The binder covered a surface of a bacterial GNAT-family acetyltransferase made of an exposed strand edge, the arginine-rich helix beside it and a few neighbouring loops. All structures here were computed, and every statement about binding rests on a prediction for the interface rather than on a measurement.

Target sequence: MITYRSEKEIDLEVFVDLYRRSTLGERRPVDDLSTMAAMLRHSDVLITAWDGDLLVGLARSLTDYAYVAYLADLAVDAAYQRRGIGRELVRLTRAALAPSCHPHPAGSPESQ

Starting binder, 68 residues: MTEEEYAEIAKKIVKKYSGELDPYAIVLFMDDDGKPAKAAIFIKEDGKYVYKIYDITEEFYEEVDELF

Predicted structure:
């Protein structure tokens, strides 16, 4: 069973290992650990997918939270592809971008 | 915004951030309430990106699913 999390941070070695197991491993500087660490640190939204304790997917996004989000990396372990993991990562990324707490200057005028 | 206006913004973002070897790119756009409501999917064909603008509905997610 695949489980999903919204993360503020994850272990760098775990992060890089997923890239190496996905098609992104050929297109990202996986041997440059300082760059990989910077990519991880500067991720605005990070959604992860897990098979037990094994990281099998992630979506890493850059955003201003108001206008646009760019899905910088969408990685799925090669053995786990075509199981809907990629679409679920994107769906959860969208959910994380929706207003979940009301901005402080005006507060929310709406009640649910 | 028009589809053409979304595409112009998405093209600039993709040009700035996508890697030369990336076969696709996805950009989400928030509406006036801050909710992601539109998306652009770029797919590289013959070395050039072609794109389509989507409402974020099942059709969008089906297209995302085809990438993985």
């Amino acid at each position: 069973m695949i489980t999903y999390r919204s993360e503020k941070e994850i272990d760098l070695e775990v992060f890089v290992d997923l890239y190496r197991r996905s098609t992104l491993g050929e297109r990202r500087p996986v041997d440059d650990l300082s760059t990989m660490a910077a990519m991880l640190r500067h991720s605005d939204v990070l959604i992860t997918a897990w098979d037990g304790d094994l990281l099998v997917g992630l979506a890493r996004s850059l955003t201003d939270y108001a206008y646009v989000a760019y899905l910088a990396d969408l990685a799925v372990d090669a053995a786990y592809q075509r199981r809907g993991i990629g679409r679920e990562l994107v769906r959860l990324t969208r959910a994380a971008l929706a207003p979940s707490c009301h901005p402080h200057p005006a507060g929310s005028p709406e009640s649910q | 915004m028009t589809e053409e206006e979304y595409a112009e913004i998405a093209k600039k973002i993709v040009k700035k951030y996508s890697g030369e070897l990336d076969p696709y790119a996805i950009v989400l756009f928030m509406d006036d309430d801050g909710k992601p409501a539109k998306a652009a999917i770029f797919i590289k064909e013959d070395g050039k990106y072609v794109y389509k603008i989507y409402d974020i509905t099942e059709e969008f997610y089906e297209e995302v699913d085809e990438l993985f």

In the starting model, the binder's first strand paired with the target's strand, with I26, L28 and M30 forming backbone hydrogen bonds to target L71, A69 and Y67. The binder's first helix lay against target V68 and Y70, its second ran along target R87, V90 and R91, and its D22 formed salt bridges with target R27 and R28. Each candidate added several binder mutations to the baseline, the best design so far, so an outcome belonged to the whole set and any reason offered for it is an inference.

The first candidate, I13F, E62Q and F68M, left predicted affinity about the same. In the binder's first helix, F13 covered target V68 and Y70 as isoleucine had, while Q62 remained marginal. At the binder's tail, M68 kept the contacts with target L74, V76 and G86, suggesting that this greasy patch did not require a ring. The starting design remained the baseline.

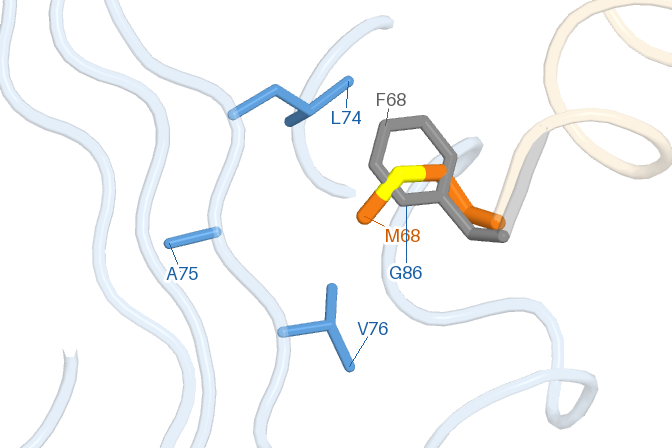
F68M beside target L74, V76 and G86, with the old side chain gray, the new one orange and target residues blue. Throughout, dashed lines are the polar contacts of just the one model drawn; the text goes by what most predictions agree on, which may be fewer bonds.

With D22W, I26F and D65N, predicted affinity was much lower. Tryptophan still touched target R27 but could not replace the aspartate's salt bridges. F26 reached beyond target L71 to L74 and V90, yet binder L28 lost L71, so the ring may have crowded its neighbour. N65 gained a hydrogen bond to the backbone of target G84, but the set was dropped.

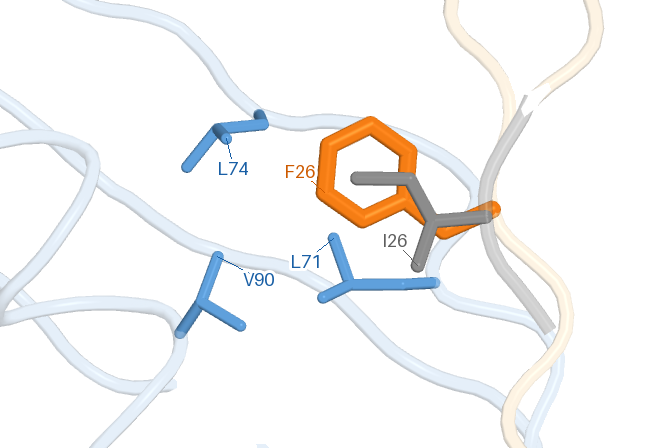
I26F with target L71, L74 and V90.

A25I, I26Y and E58Q also gave much lower predicted affinity and were discarded. On the binder's strand, I25 gained target Y70 and Y26 added target L74, but neutral Q58 lost the salt bridge to target R87. The missing charge or the ring at 26 could have outweighed the extra packing.

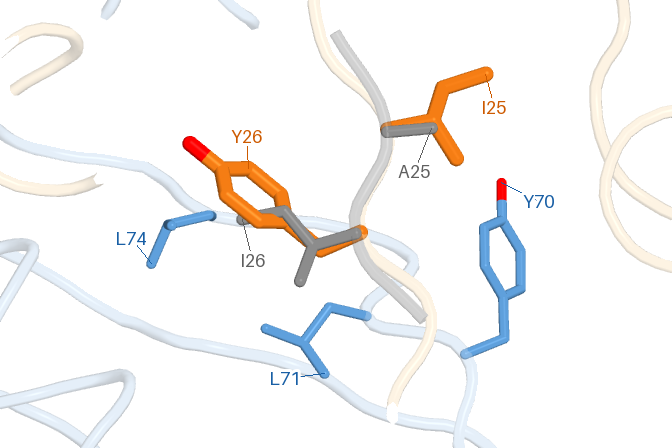
I26Y and A25I near target Y70, L71 and L74.

Predicted affinity was higher with G19H, K35Y and A37E. Binder K35 had placed a positive charge near target R94, whereas tyrosine lay against target A98 and P99. E37 formed a salt bridge with R94, which alanine had only grazed, and H19 gained contact with target R27. Trading repulsion for attraction plausibly helped, and all three mutations entered the baseline.

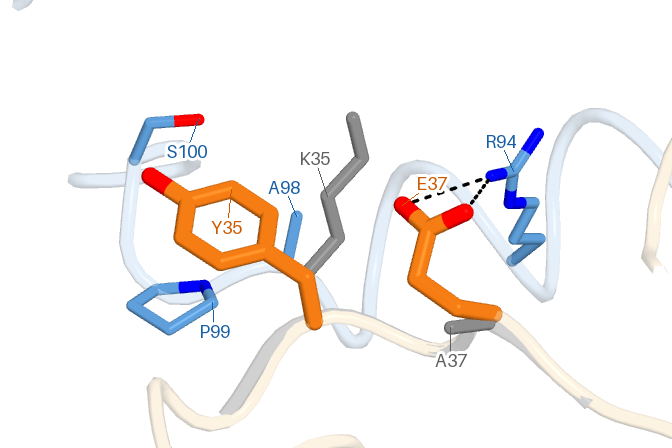
K35Y and A37E beside target R94, A98 and P99.

D22Y, I26A and I56Q made predicted affinity much lower and were rejected. The binder could not be placed reliably, so there were no new contacts to read. The mutations had removed the charge facing target R27 and R28, shortened the side chain against target L71 and made the one against target R94 polar.

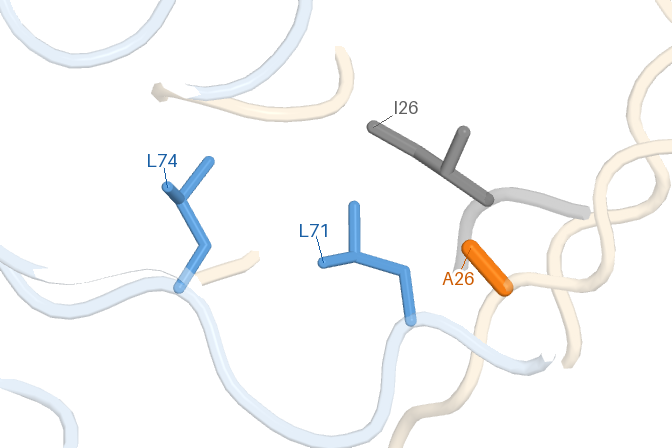
I26A with target L71 and L74.

For H19Q, I26V and F29I, predicted affinity was lower, and the baseline stood. Q19 gave up target R27, and I29 only brushed target V68, where phenylalanine had rested. V26 kept its backbone bond and contact with target L71, but binder L28 lost that residue. Smaller side chains may have loosened the paired strands.

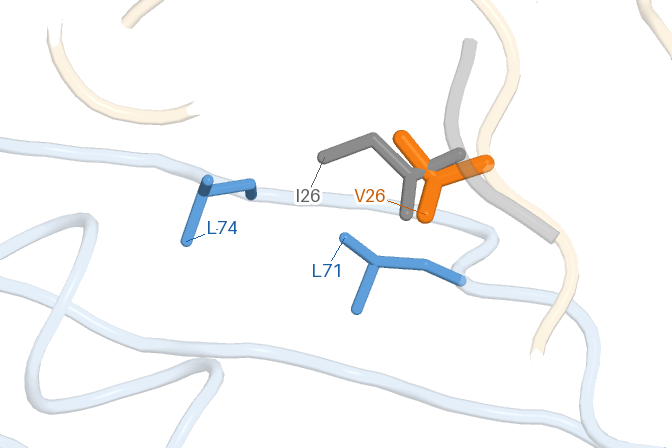
I26V next to target L71 and L74.

The combination L28V, G34F and I56V lowered predicted affinity too and was not kept. V28 preserved the backbone bond to target A69 but exchanged target L71 for L97. In the binder's loop, F34 settled against target A66 while Y35 lost target A98, perhaps displaced by the new bulk. V56 still met target R94.

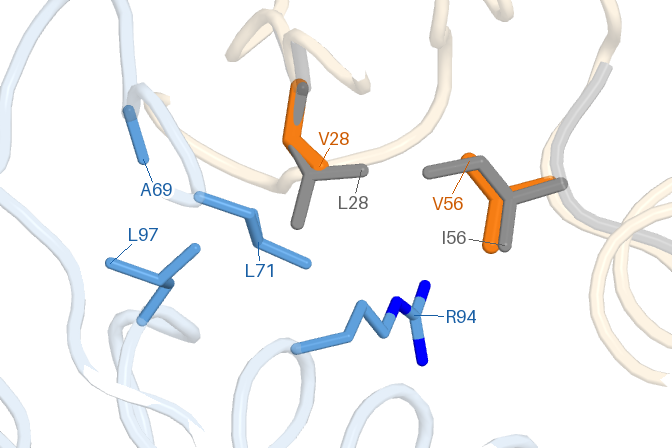
L28V and I56V among target A69, L71, R94 and L97.

I13V, L21N, E66S and F68V produced no real change in predicted affinity, so the baseline stayed. V13 retained target Y70 but not V68, N21 drew away from target R27, and S66 lost a hydrogen bond to target R82. The binder's new V68 also gave up a backbone bond to R82 but touched target L74, V76 and G86. These peripheral contacts appeared forgiving.

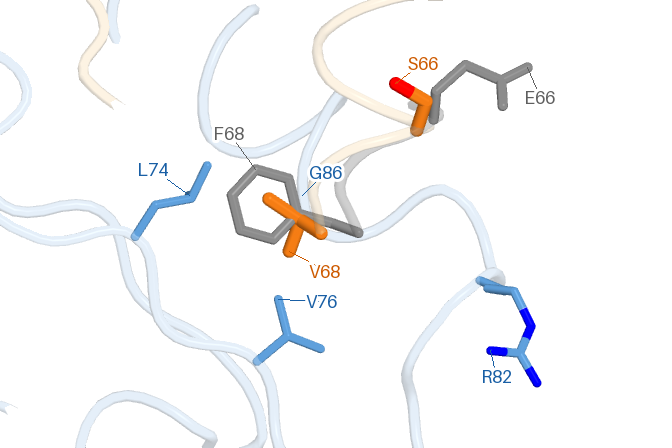
F68V and E66S near target L74, V76, R82 and G86.

Predicted affinity was lower for Y17L, G34A, I56W and E66D, which were set aside. L17 and W56 kept their target partners, Y70 and R94, while the shorter D66 lost target R82. A34 met target A66, but binder P36 lost its backbone bond to R94. Both replacements of G34 thus came with lower predictions, hinting that the loop needed glycine's flexibility.

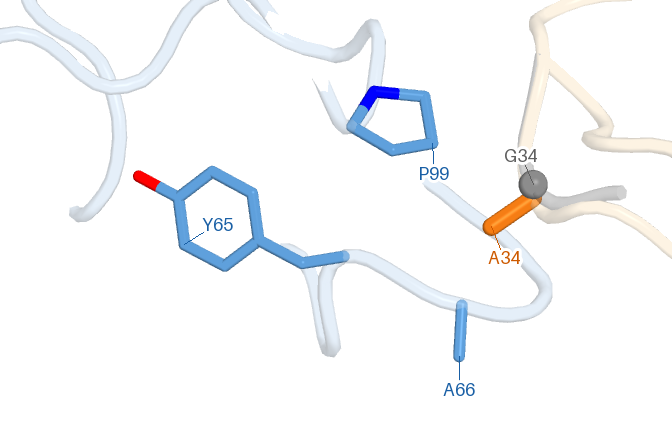
G34A beside target Y65, A66 and P99.

A25V, F29Y, M30L and Y61F likewise had lower predicted affinity and were not adopted. V25 gained target Y70, and Y29 and F61 preserved the earlier contacts. The visible loss was at binder position 30, where methionine had stretched from target Y65 through V68 and across to L97. Shorter, branched leucine no longer reached L97.

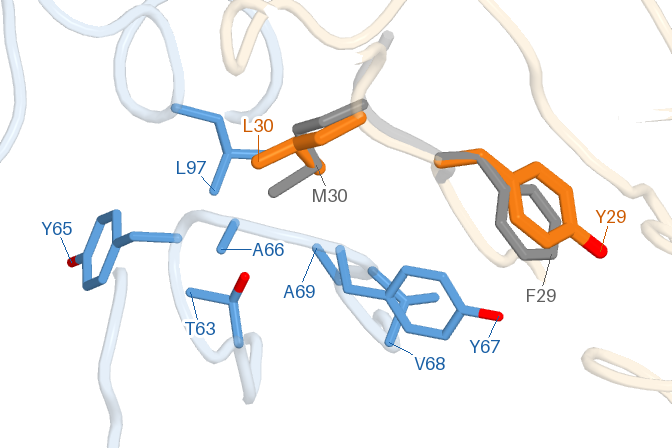
M30L and F29Y along target Y65 to A69, with L97 nearby.

D33N, P36L, D65E and F68V gave higher predicted affinity and were carried forward. Binder D65 had made a backbone hydrogen bond with target R82, whereas the longer glutamate bonded to the backbone of target R82, R83, G84, G86 and R87. Backbone NH groups at the start of a helix lack their usual partners and suit a carboxylate, making E65 the likeliest contributor. L36 kept target R94 and L97 but lost a backbone bond, binder V68 lay against target L74 and V76, and N33 stayed marginal.

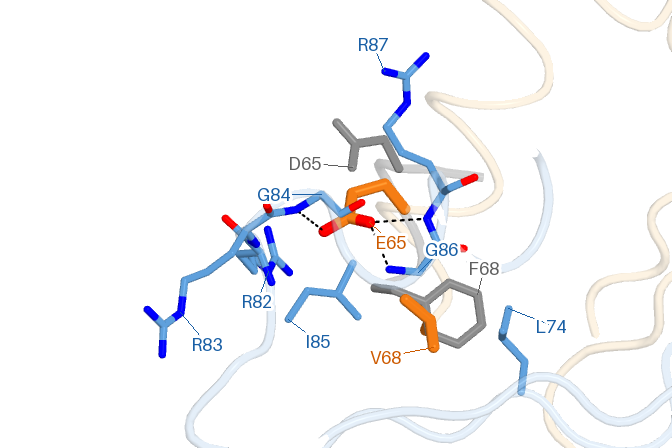
D65E and F68V with target L74 and the stretch from R82 to R87.

Against this new baseline, predicted affinity was much lower with I9Q, L28F and F60W, and none was retained. Q9 gained target Y67, F28 extended to target V90, and W60 still touched V90. However, binder V27 lost target Y70 and M30 lost target V68. Two enlarged side chains around V90 may have strained the strand pairing.

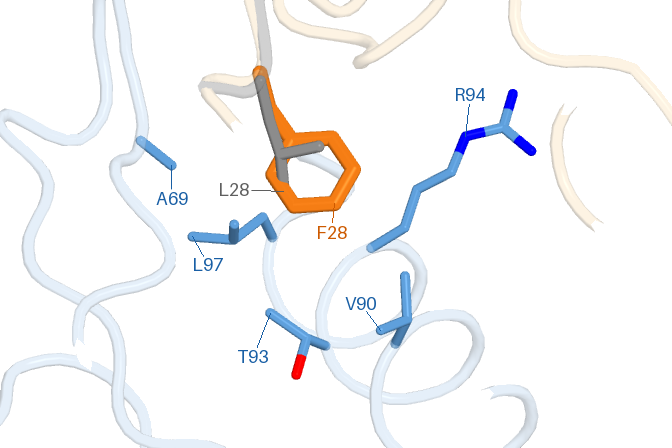
L28F among target A69, V90, T93 and L97.

P23G, D31P, Y61W and V64I were also dropped, with much lower predicted affinity. W61 retained tyrosine's contacts with the target helix, and I64 added target R87. In the binder's loops, G23 largely let go of target R27, D22 lost its salt bridge to target R28, and P31 had no steady contact. Removing one proline and introducing another could have reshaped both loops.

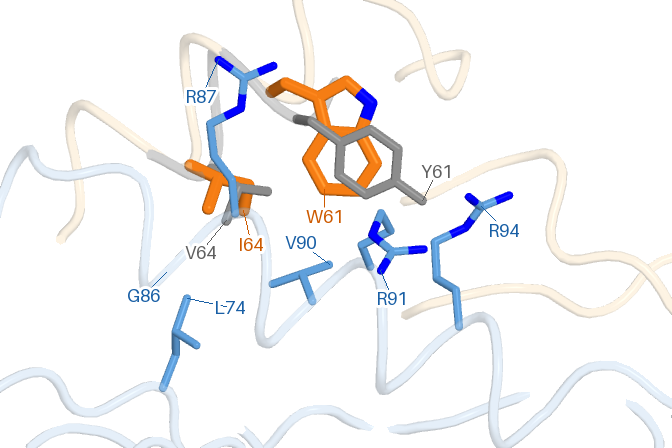
Y61W and V64I facing target R87, V90 and R91.

A25M, V27Y and E62D brought much lower predicted affinity, leaving the baseline in place. M25 found no steady partner, and D62 gained a salt bridge to target R87. Y27 spread over target V68 and Y70, while binder I13 and Y17 both lost Y70. The ring may have pushed the binder's first helix away.

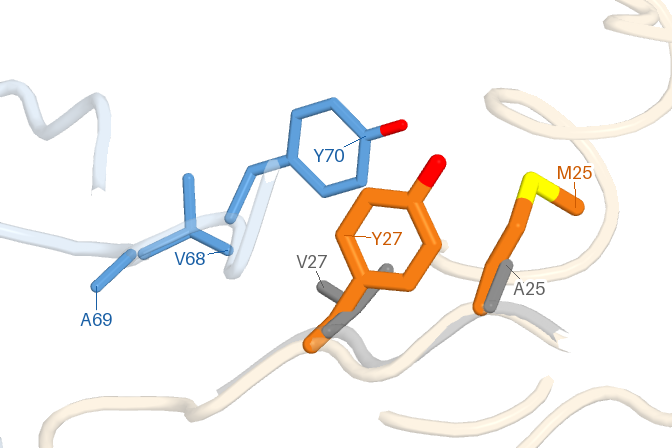
V27Y and A25M beside target V68, A69 and Y70.

Predicted affinity was much lower with P23D, V27M and E65T, so these went no further. D23 took over the salt bridge to target R27 from binder D22, and M27 kept target Y70. Short, uncharged T65 lost the glutamate's whole network of bonds to the target backbone, the most evident explanation.

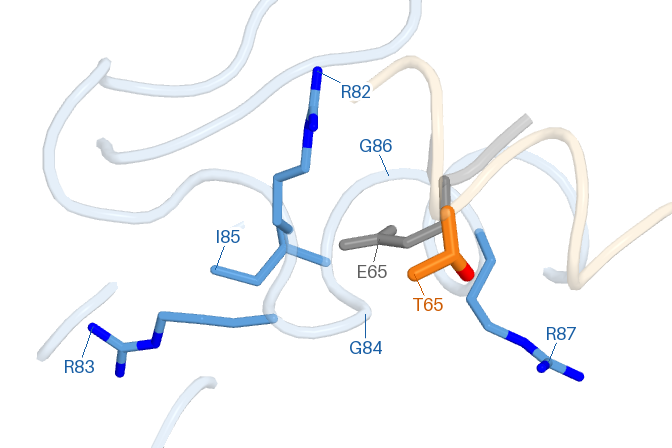
E65T at the target stretch from R82 to R87.

Y24I, L28V, L36S and V68T yielded lower predicted affinity and were rejected. I24 lost a faint contact with target L74, and V28 kept its backbone bond to target A69 but no longer nestled against it. S36 gained a backbone bond to target R94 while losing L97, and T68 lost target V76. Thinner hydrophobic coverage probably accounted for the decline.

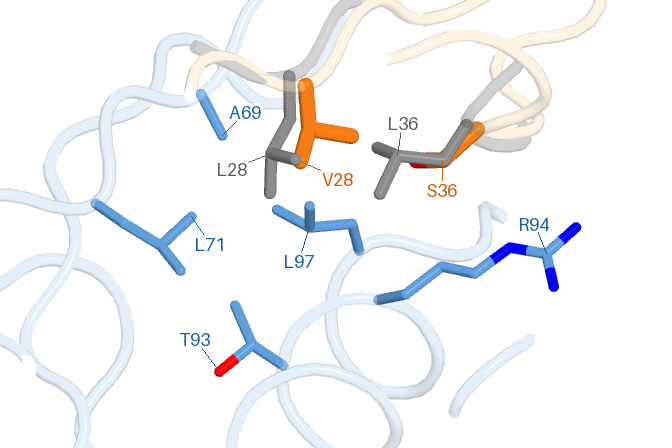
L28V and L36S near target A69, L71, R94 and L97.

With Y17W, L21E, D22I and Y61H, predicted affinity fell far below the baseline, which was retained. W17 added target L62, but I22 lost the salt bridges to target R27 and R28, and E21 did not restore them. H61 touched only target R87, giving up V90 and R91. Both lost charge pairing and a smaller, more polar ring were plausible costs.

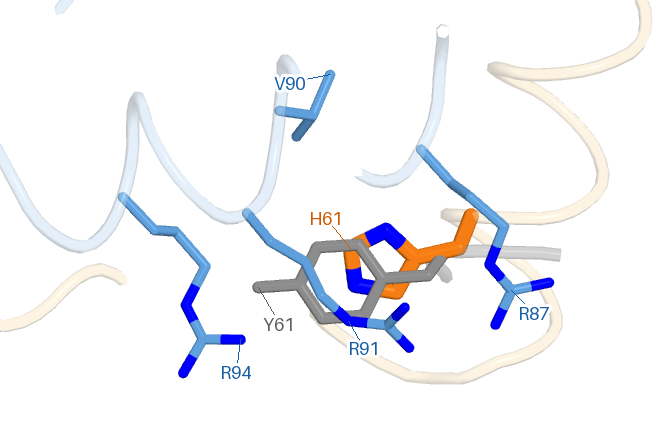
Y61H opposite target R87, V90 and R91.

M1L, I9W, S18V and Y35L were discarded after giving much lower predicted affinity. L1 and V18 made little or no contact, and W9 gained target Y67 and V68. L35 surrendered the tyrosine's hold on target A98 and P99, suggesting that a flat ring suited the proline better. Binder V27 and L28 also lost packing, so bulky W9 may have disturbed the strand.

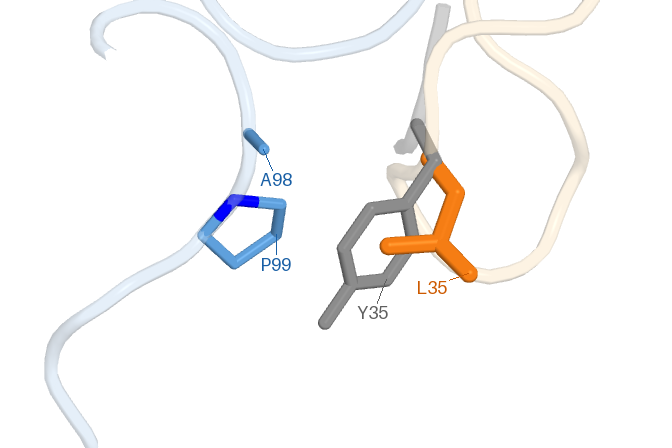
Y35L beside target A98 and P99.

Predicted affinity was essentially unchanged by L21N, P23K, L36P and E66S, and the baseline was kept. N21 and K23 still touched target R27, and the restored P36 kept target R94 and L97 while regaining its backbone bond. S66 lost a salt bridge to target R82, and binder D22 lost the one to R27. The contacts do not explain why these losses mattered so little.

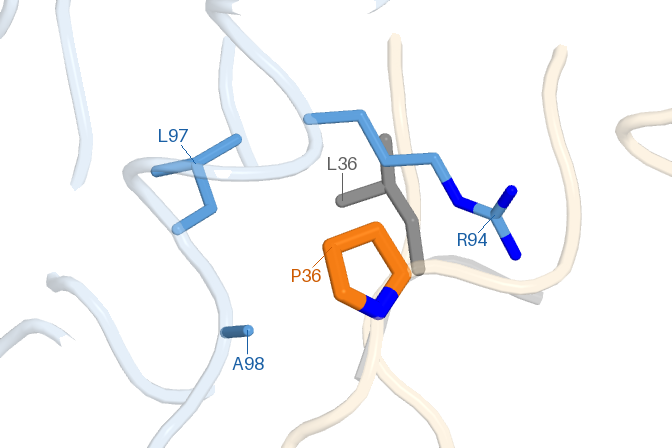
L36P with target R94, L97 and A98.

The best design overall carried G19H, D33N, K35Y, P36L, A37E, D65E and F68V. Its interface was modelled with confidence, and its predicted affinity was higher than that of the starting binder.

Final sequence: MTEEEYAEIAKKIVKKYSHELDPYAIVLFMDDNGYLEKAAIFIKEDGKYVYKIYDITEEFYEEVEELV

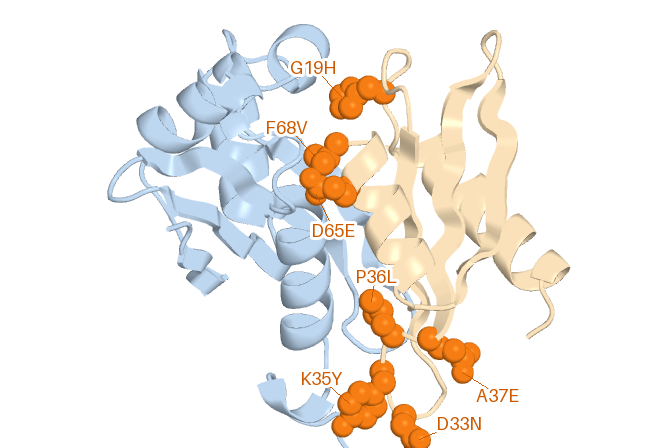
The final complex, with the target pale blue, the binder pale orange and side chains that differ from the start as orange spheres.

For this target, the predictions favored a binder strand paired with target Y67, A69 and L71 and lined with well-fitted hydrophobic side chains: isoleucine at 26, valine at 27, leucine at 28 and a long methionine at 30. Around that core they favored acidic residues, above all glutamate at binder position 65 for the target backbone from R82 to R87, along with D22, E58 and probably E37 for the target's arginines. Tyrosines at binder positions 35 and 61 suited target P99 and the helix face around V90, while positions 13, 36 and 68 accepted more than one nonpolar side chain.

Although no mutation was tested alone, the predictions argued against rings at binder positions 26 to 28, shorter side chains at 26, 28 and 30, replacing G34, placing positive charge near target R94 and removing the acids at 22, 58 or 65. Added bulk often made new contacts while neighbours lost theirs, so the modelled interface favored close fit and complementary charge over size.